# Reshaping a minibinder for a LuxR-type protein

A phenylalanine in a loop, joined by valines and alanines from nearby helices, gives this site a greasy patch bordered by arginines. The target is an HTH luxR-type domain-containing protein from Agrococcus, and the binder has 80 residues and three helices. All structures and binding effects here are computed, and none was measured.

Target sequence: MTSTGAPPQRRKVSVVAPPTTAAALRAAIAAEPRLELVATAERFVDLVRAKEFPGDVVLLVEPAGAPVLAHARTAITAGAAVVVHGEADPALRESLEAAGAVVLGEDPSPAEAVRSCAELDRTSRRRRPRAVDPADRRPRLSHSERRALAHYVQGHSTVQVAAEMGVGYETAKTFLRRVRAKYAAMDRPAGKRAELISRAEEDGIL

Starting binder: SSARAERIEELRSAIEFLEQEIKDLRRRLEGGGAFSEAVFLEKLERGEAPSEEELKIYGQIFRKKAGLRRARRKLREAEA

A model of the two together, with the target as the first chain:
């Protein structure tokens, strides 16, 4: 039984901002039950070094002239949504939006910025591009791993898989263990036989 | 229990796999000798656009590091 008593997952927010703005944003985020602040930094490169980078959302409050498009693209490809605070340049705003960032007006209040971070799913049908292609949800199996899995899902025991492949039992067992590890690394558990068969069926391995 | 032990082994294997994938991705970035994490961060500081390949590979590294944190947390929970 998975625990149902755990609090709802809060959206993890990372912030790049000058110290006084960061203090105001920290207070506003603390007042927003849907969010959890996991990192702040004055410079984006320091945020990238933070253990929790990027979180679920990166809020960029950077001075004029900062290379905000490069920072937004980096955070997006790392898997986060991006909210950019106060960009007035129309060409840069257009570039940021094309990259998938949400760009706020020139001088949003901390409460407005925090609300945008909390409400991204409702307002982001124009949406950031998903950094993860659906095809990336399938593991990259070696030739031997694929063969071992194919035999296994046909109902063979590990001994029979080894025989069919012309390898030792421990070798076949290692291939199947690697397959399970690769699925688990993608948060698609495959420890049980039935789970592994299901993964193979989902991914078209016969 | 056997199910608990199997879960622990699965998580340890996933952690080892993720660690190796991150190492391999870093080696791809450094394969010509011209790139390092420090160089990538310097580009970001200067406002120089990293290449599409650098962004893709570095993004994968960060996503796999997040997966690694999740797997390590789950392993600690399973061992408790």
């Amino acid at each position: 039984m998975t625990s149902t008593g755990a609090p709802p997952q809060r959206r993890k927010v990372s912030v790049v901002a000058p110290p006084t703005t960061a203090a105001a944003l920290r207070a506003a985020i603390a007042a927003e039950p849907r969010l959890e602040l996991v990192a702040t930094a004055e410079r984006f490169v320091d945020l990238v070094r933070a253990k929790e980078f990027p979180g679920d959302v990166v809020l960029l409050v950077e001075p004029a002239g900062a290379p905000v498009l490069a920072h937004a693209r980096t955070a997006i490809t790392a898997g986060a949504a991006v909210v950019v605070h106060g960009e007035a340049d129309p060409a840069l705003r257009e570039s940021l939006e094309a990259a998938g960032a949400v760009v706020l007006g020139e001088d949003p209040s901390p409460a407005e910025a925090v609300r945008s971070c909390a409400e991204l799913d409702r307002t982001s049908r124009r949406r950031r591009p998903r950094a993860v292609d659906p095809a990336d949800r399938r593991p990259r199996l070696s030739h031997s791993e694929r063969r071992a899995l194919a035999h296994y899902v046909q109902g063979h025991s590990t001994v029979q898989v080894a025989a069919e492949m012309g390898v030792g039992y421990e070798t076949a067992k290692t291939f199947l263990r690697r397959v399970r590890a690769k699925y688990a690394a993608m948060d698609r558990p495959a420890g049980k036989r039935a789970e592994l068969i299901s993964r193979a069926e989902e991914d078209g391995i016969l | 229990s056997s199910a608990r032990a199997e879960r622990i082994e699965e998580l340890r294997s996933a952690i080892e796999f993720l660690e190796q994938e991150i190492k391999d991705l870093r080696r791809r970035l450094e394969g010509g000798g011209a790139f390092s994490e420090a160089v990538f961060l310097e580009k970001l500081e200067r406002g120089e656009a990293p290449s599409e390949e650098e962004l893709k590979i570095y993004g994968q590294i960060f996503r796999k590091k997040a997966g690694l944190r999740r797997a390590r947390r789950k392993l600690r929970e399973a061992e408790a």

Swaps always refer to the binder, and each mutant is built from and compared with the best design so far.

## The polar contacts of helices 3 and 1

E52A removes a helix 3 glutamate that forms a salt bridge with target R73. The swap is expected to reduce affinity. No reliable binding mode emerges, which suggests that the charge pair helps position the helix.

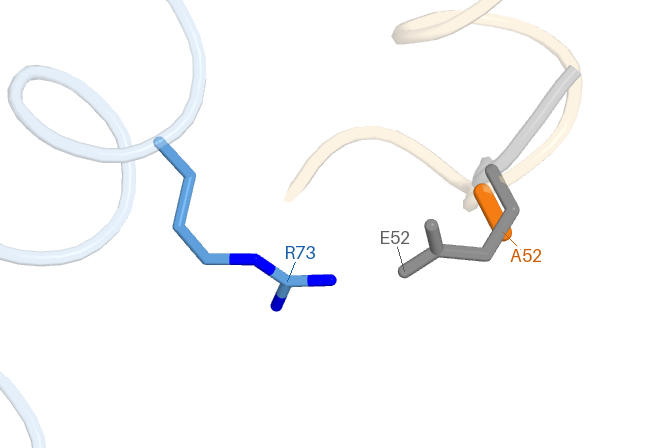
E52A beside target R73, with the old side chain gray, the new one orange and target residues blue. Throughout, dashed lines are the polar contacts of just the one model drawn; some don't hold up in repeat predictions, and the text doesn't count them.

E10I replaces a helix 1 glutamate that rests on target A184 and hydrogen-bonds to the backbone of A190 and G191. It is predicted to be tolerated, but is not kept. The binder shifts, bringing isoleucine against target R193 and I197 while binder S13 and A14 lose their original packing. The new contacts may simply offset the lost ones.

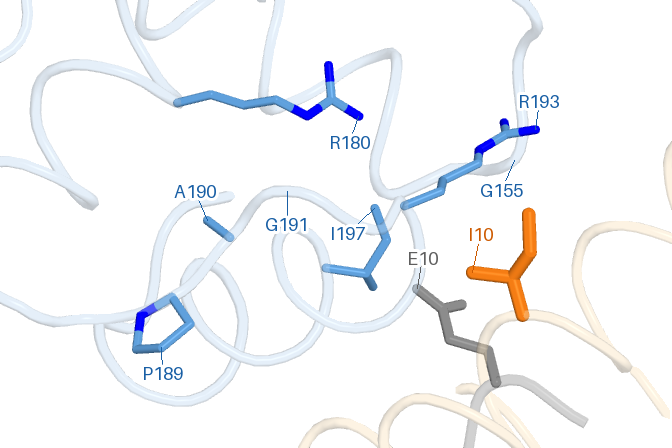
E10I with target A190, G191, R193 and I197.

## Helix 2 and the surrounding face

L41K alters a helix 2 leucine lying against target V45, V48 and R49. The modelled interface deteriorates sharply, and the binder finds no dependable placement. A positive charge is probably unwelcome so near target R43 and R49.

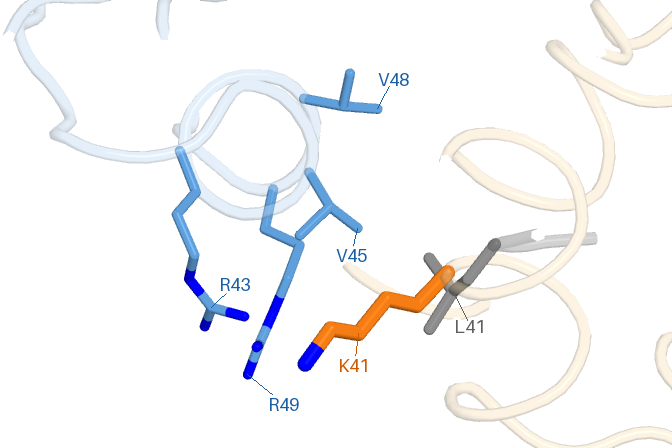
L41K with target R43, V45, V48 and R49.

In R7Y/Y58R/R63H/K74L, binder R7 only grazes target P189 and Y58 has no lasting partner. R63 touches target A78 and hydrogen-bonds to the T77 backbone, while K74 pairs with target D187. The mutant scores far below the starting design, with no trustworthy pose. Losing two polar links could explain this, though no swap is isolated.

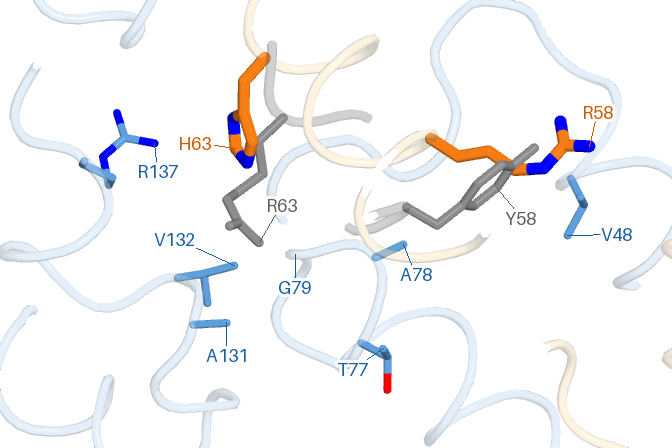
R63H and Y58R with target V48, T77, A78 and G79.

R7Q/A14H/F40W/E52Y revisits R7 and E52, and also changes A14, which sits on target A184 and A185, and F40, which touches target T74. It is predicted to be severely damaging. The docking is uncertain, but the missing E52 charge and added bulk at position 14 are plausible causes.

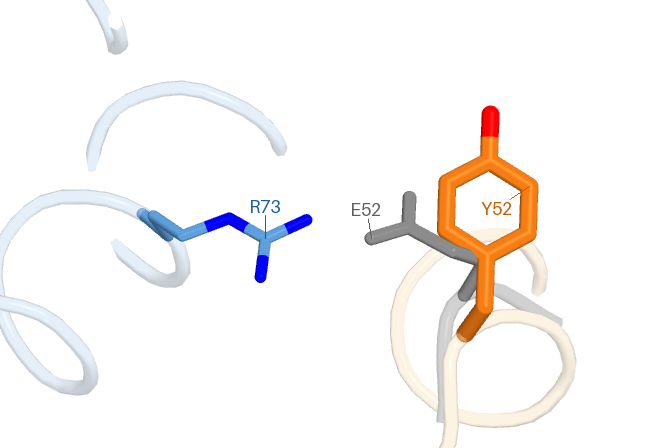
E52Y near target R73, overlaid on the earlier design's pose.

A14L/E45Q/F62T/R63Q changes A14 and R63 along with E45, the salt-bridge partner of target R43, and F62, which nestles among target V48, F53 and A78. The set is predicted to destabilize the complex. No convincing arrangement appears, and the blame cannot be divided.

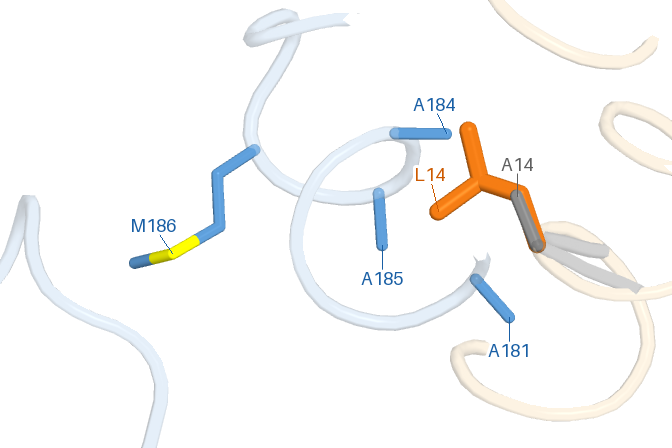
A14L near target A181, A184 and A185, overlaid on the earlier design's pose.

## Along helix 3

L41D/E52Q/G59Y/R69Y alters L41 and E52 again, plus G59, which brushes target T77 and A78, and R69, which lies against target K51 and E52. It scores level with the starting design, which stays in place. The binder, however, docks differently. D41 pairs with target R49, Q52 meets target T77 and A131, Y59 reaches target K51, V132 and P134, and Y69 has no steady partner. This says little about whether these swaps suit the original pose.

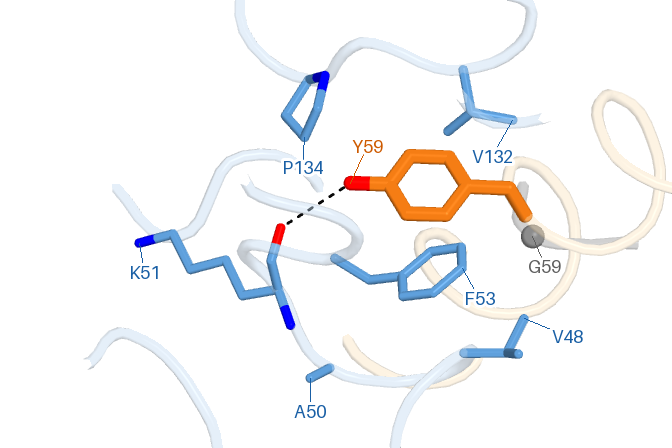
G59Y with target K51, V132 and P134, with the old binder overlaid on the new pose.

F62D puts an aspartate in place of the ring contacting target V48, F53 and A78. Affinity is expected to fall. The pose becomes unreliable, probably because a small charged group is a poor match for these nonpolar neighbours.

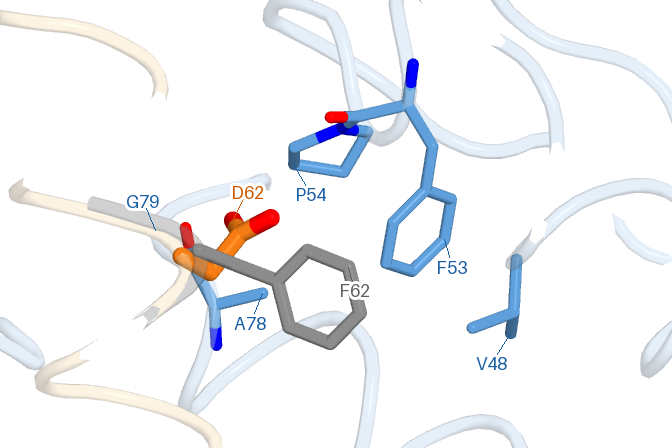
F62D near target V48, F53 and A78, overlaid on the earlier design's pose.

## The edges of the interface

A49M lengthens a residue in the loop between helices 2 and 3, where alanine makes no sustained contact. The modelled interface improves greatly, making this the best design so far. Methionine reaches target L69, A70 and R73, although binder S13 leaves target A181. The long, flexible side chain probably covers nonpolar surface that alanine could not reach.

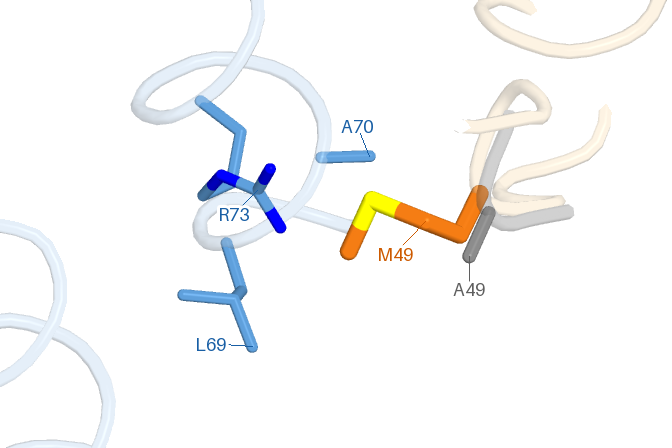
A49M with target L69, A70 and R73.

E37W, added to A49M, replaces a helix 2 glutamate with no regular partner. It is expected to enhance affinity and is carried forward. Tryptophan settles on target V48, and binder L55 gains target T77 while F40 loses target T74. The indole likely extends the hydrophobic contact around V48.

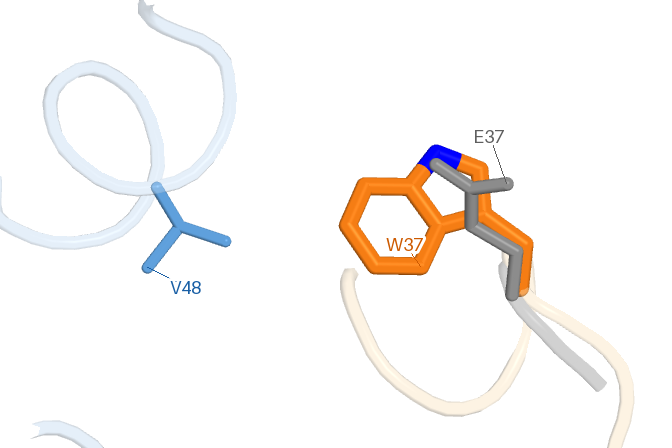
E37W with target V48.

F17I/F35M/Q60E/K74R changes F17, which lies on target K182 and A185, and K74, the partner of target D187, plus two residues without steady contacts. The combination is predicted to be advantageous, and all four swaps are kept. I17 now meets target A181 and K182, R74 preserves the salt bridge, and M35 and E60 remain unengaged. Binder E10 and R69 lose some hydrogen bonds to the target backbone, so the contacts do not clearly explain the gain.

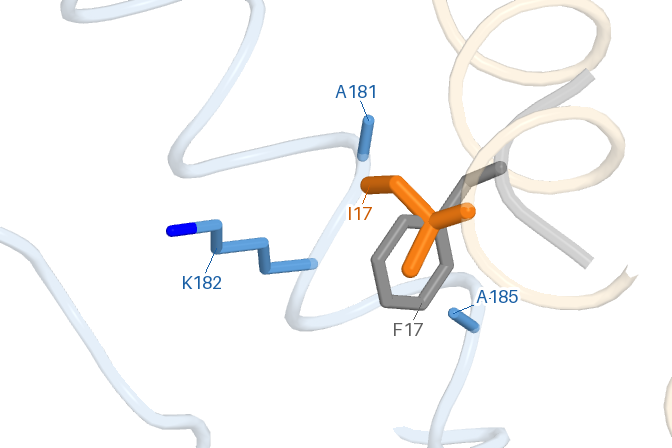
F17I with target A181, K182 and A185.

## Helices 1 and 3 across the site

E9R/S13N/E52Q/F62D changes E9, which skims target R177, and S13, which now hydrogen-bonds to it, together with E52 and F62 at their usual contacts. The mutant is predicted to destabilize the complex badly. It has no credible pose. F62D and loss of the E52 charge are suspects, given the earlier single swaps.

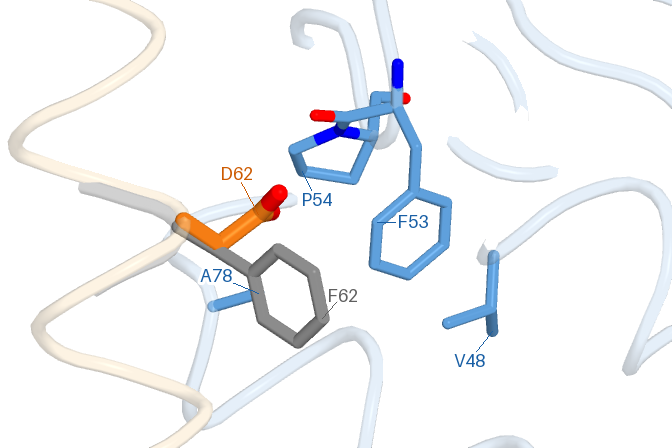
F62D near target V48, F53 and A78, overlaid on the preceding best design's pose.

In E10N/S13A/L55E/E60Q, E10 now rests on target R180, S13 bonds to target R177, and E60 has no partner. L55 lies across target R73 and T74, its backbone hydrogen-bonded to T77. The result scores far below the best design so far. N10 and A13 hardly reach the target. E55 pairs with target R73, but binder E52 loses that bridge and M49 leaves target L69. The new charge may merely displace an existing pair at the cost of packing.

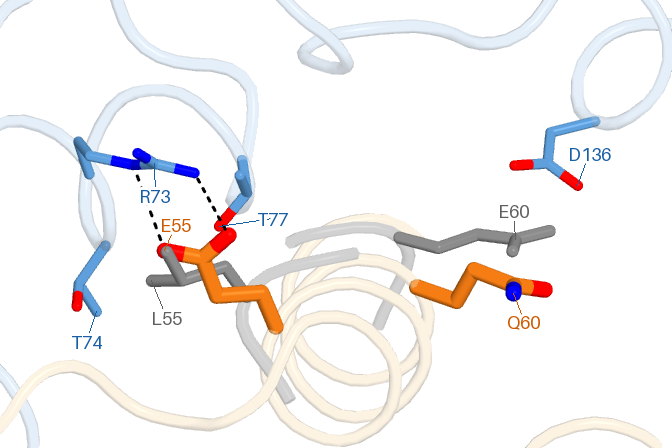
L55E and E60Q with target R73, T74, T77 and D136.

F62Q puts a neutral polar side chain where the ring meets target V48, F53 and A78. Predicted affinity drops steeply. Glutamine retains only A78. Binder Y58 moves onto target V48 and T74, but W37 loses target V48 and L44 loses target F44. With F62D, this suggests that the patch needs nonpolar bulk, and that avoiding a charge is not enough.

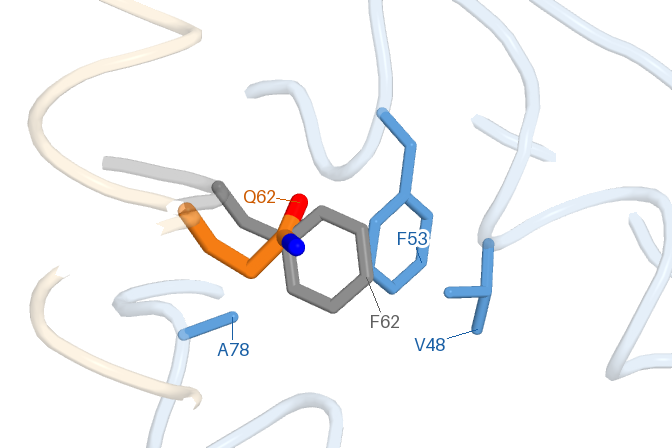
F62Q with target V48, F53 and A78.

L18W/G47Y/L55Q/R69N changes L18, which touches target A185, and loop residue G47, which grazes target P67. It also replaces L55 on target R73 and T74, and R69, which bonds to the backbone of target K51 and E52. The modelled interface deteriorates markedly. The binder shifts, and although Y47 reaches target G65 and A66, W18 loses contact, Q55 scarcely engages and N69 keeps only the K51 bond. Binder A14 and I17 also lose packing, so the damage probably involves both helices.

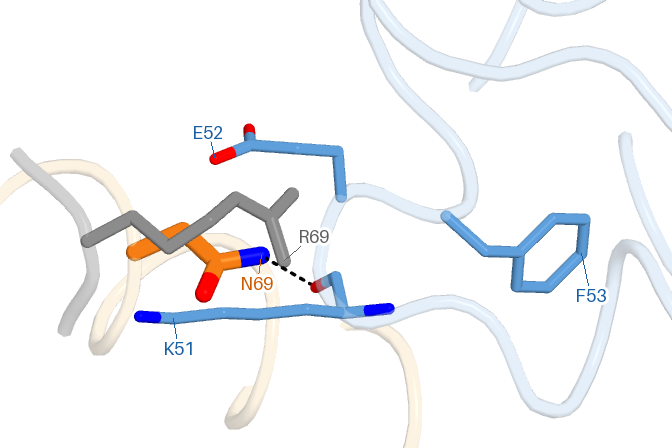
R69N with target K51, E52 and F53.

## What the target wants

The best design overall carries F17I/F35M/E37W/A49M/Q60E/K74R. It scores far above the start and has a confidently modelled interface.

Final binder: SSARAERIEELRSAIEILEQEIKDLRRRLEGGGAMSWAVFLEKLERGEMPSEEELKIYGEIFRKKAGLRRARRRLREAEA

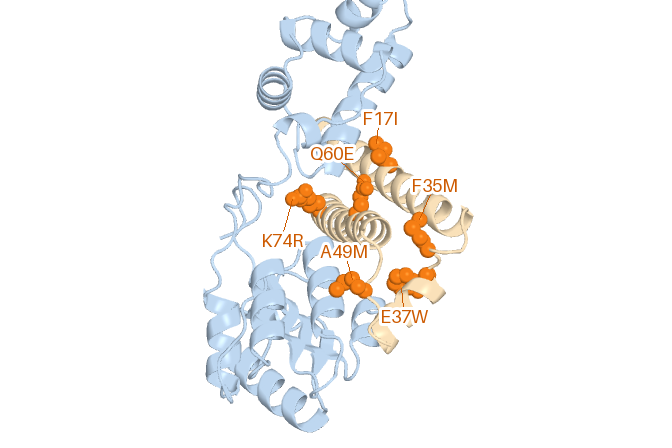
The final complex, with the target pale blue, the binder pale orange and side chains that differ from the start as orange spheres.

The predictions favor a broad hydrophobic face. The clearest evidence is for an aromatic ring at binder position 62 against target V48, F53 and A78, methionine at 49 against target L69, A70 and R73, and tryptophan at 37 on target V48. Leucines at 41, 44 and 55 complete this face, while binder A14, I17 and L18 cover target A181 to A185, though most of these were never changed alone.

Around that face, the models favor complementary charges: binder E52 for target R73 and, less directly tested, E45 for target R43 and a basic residue at 74 for target D187. Binder R63 and R69 add hydrogen bonds to the target backbone.

In this pose, the predictions argue against a polar residue at 62, lysine at 41 and loss of the acid at 52. Polar residues at 55 and larger ones at 14 also look risky, but were tried only alongside other swaps.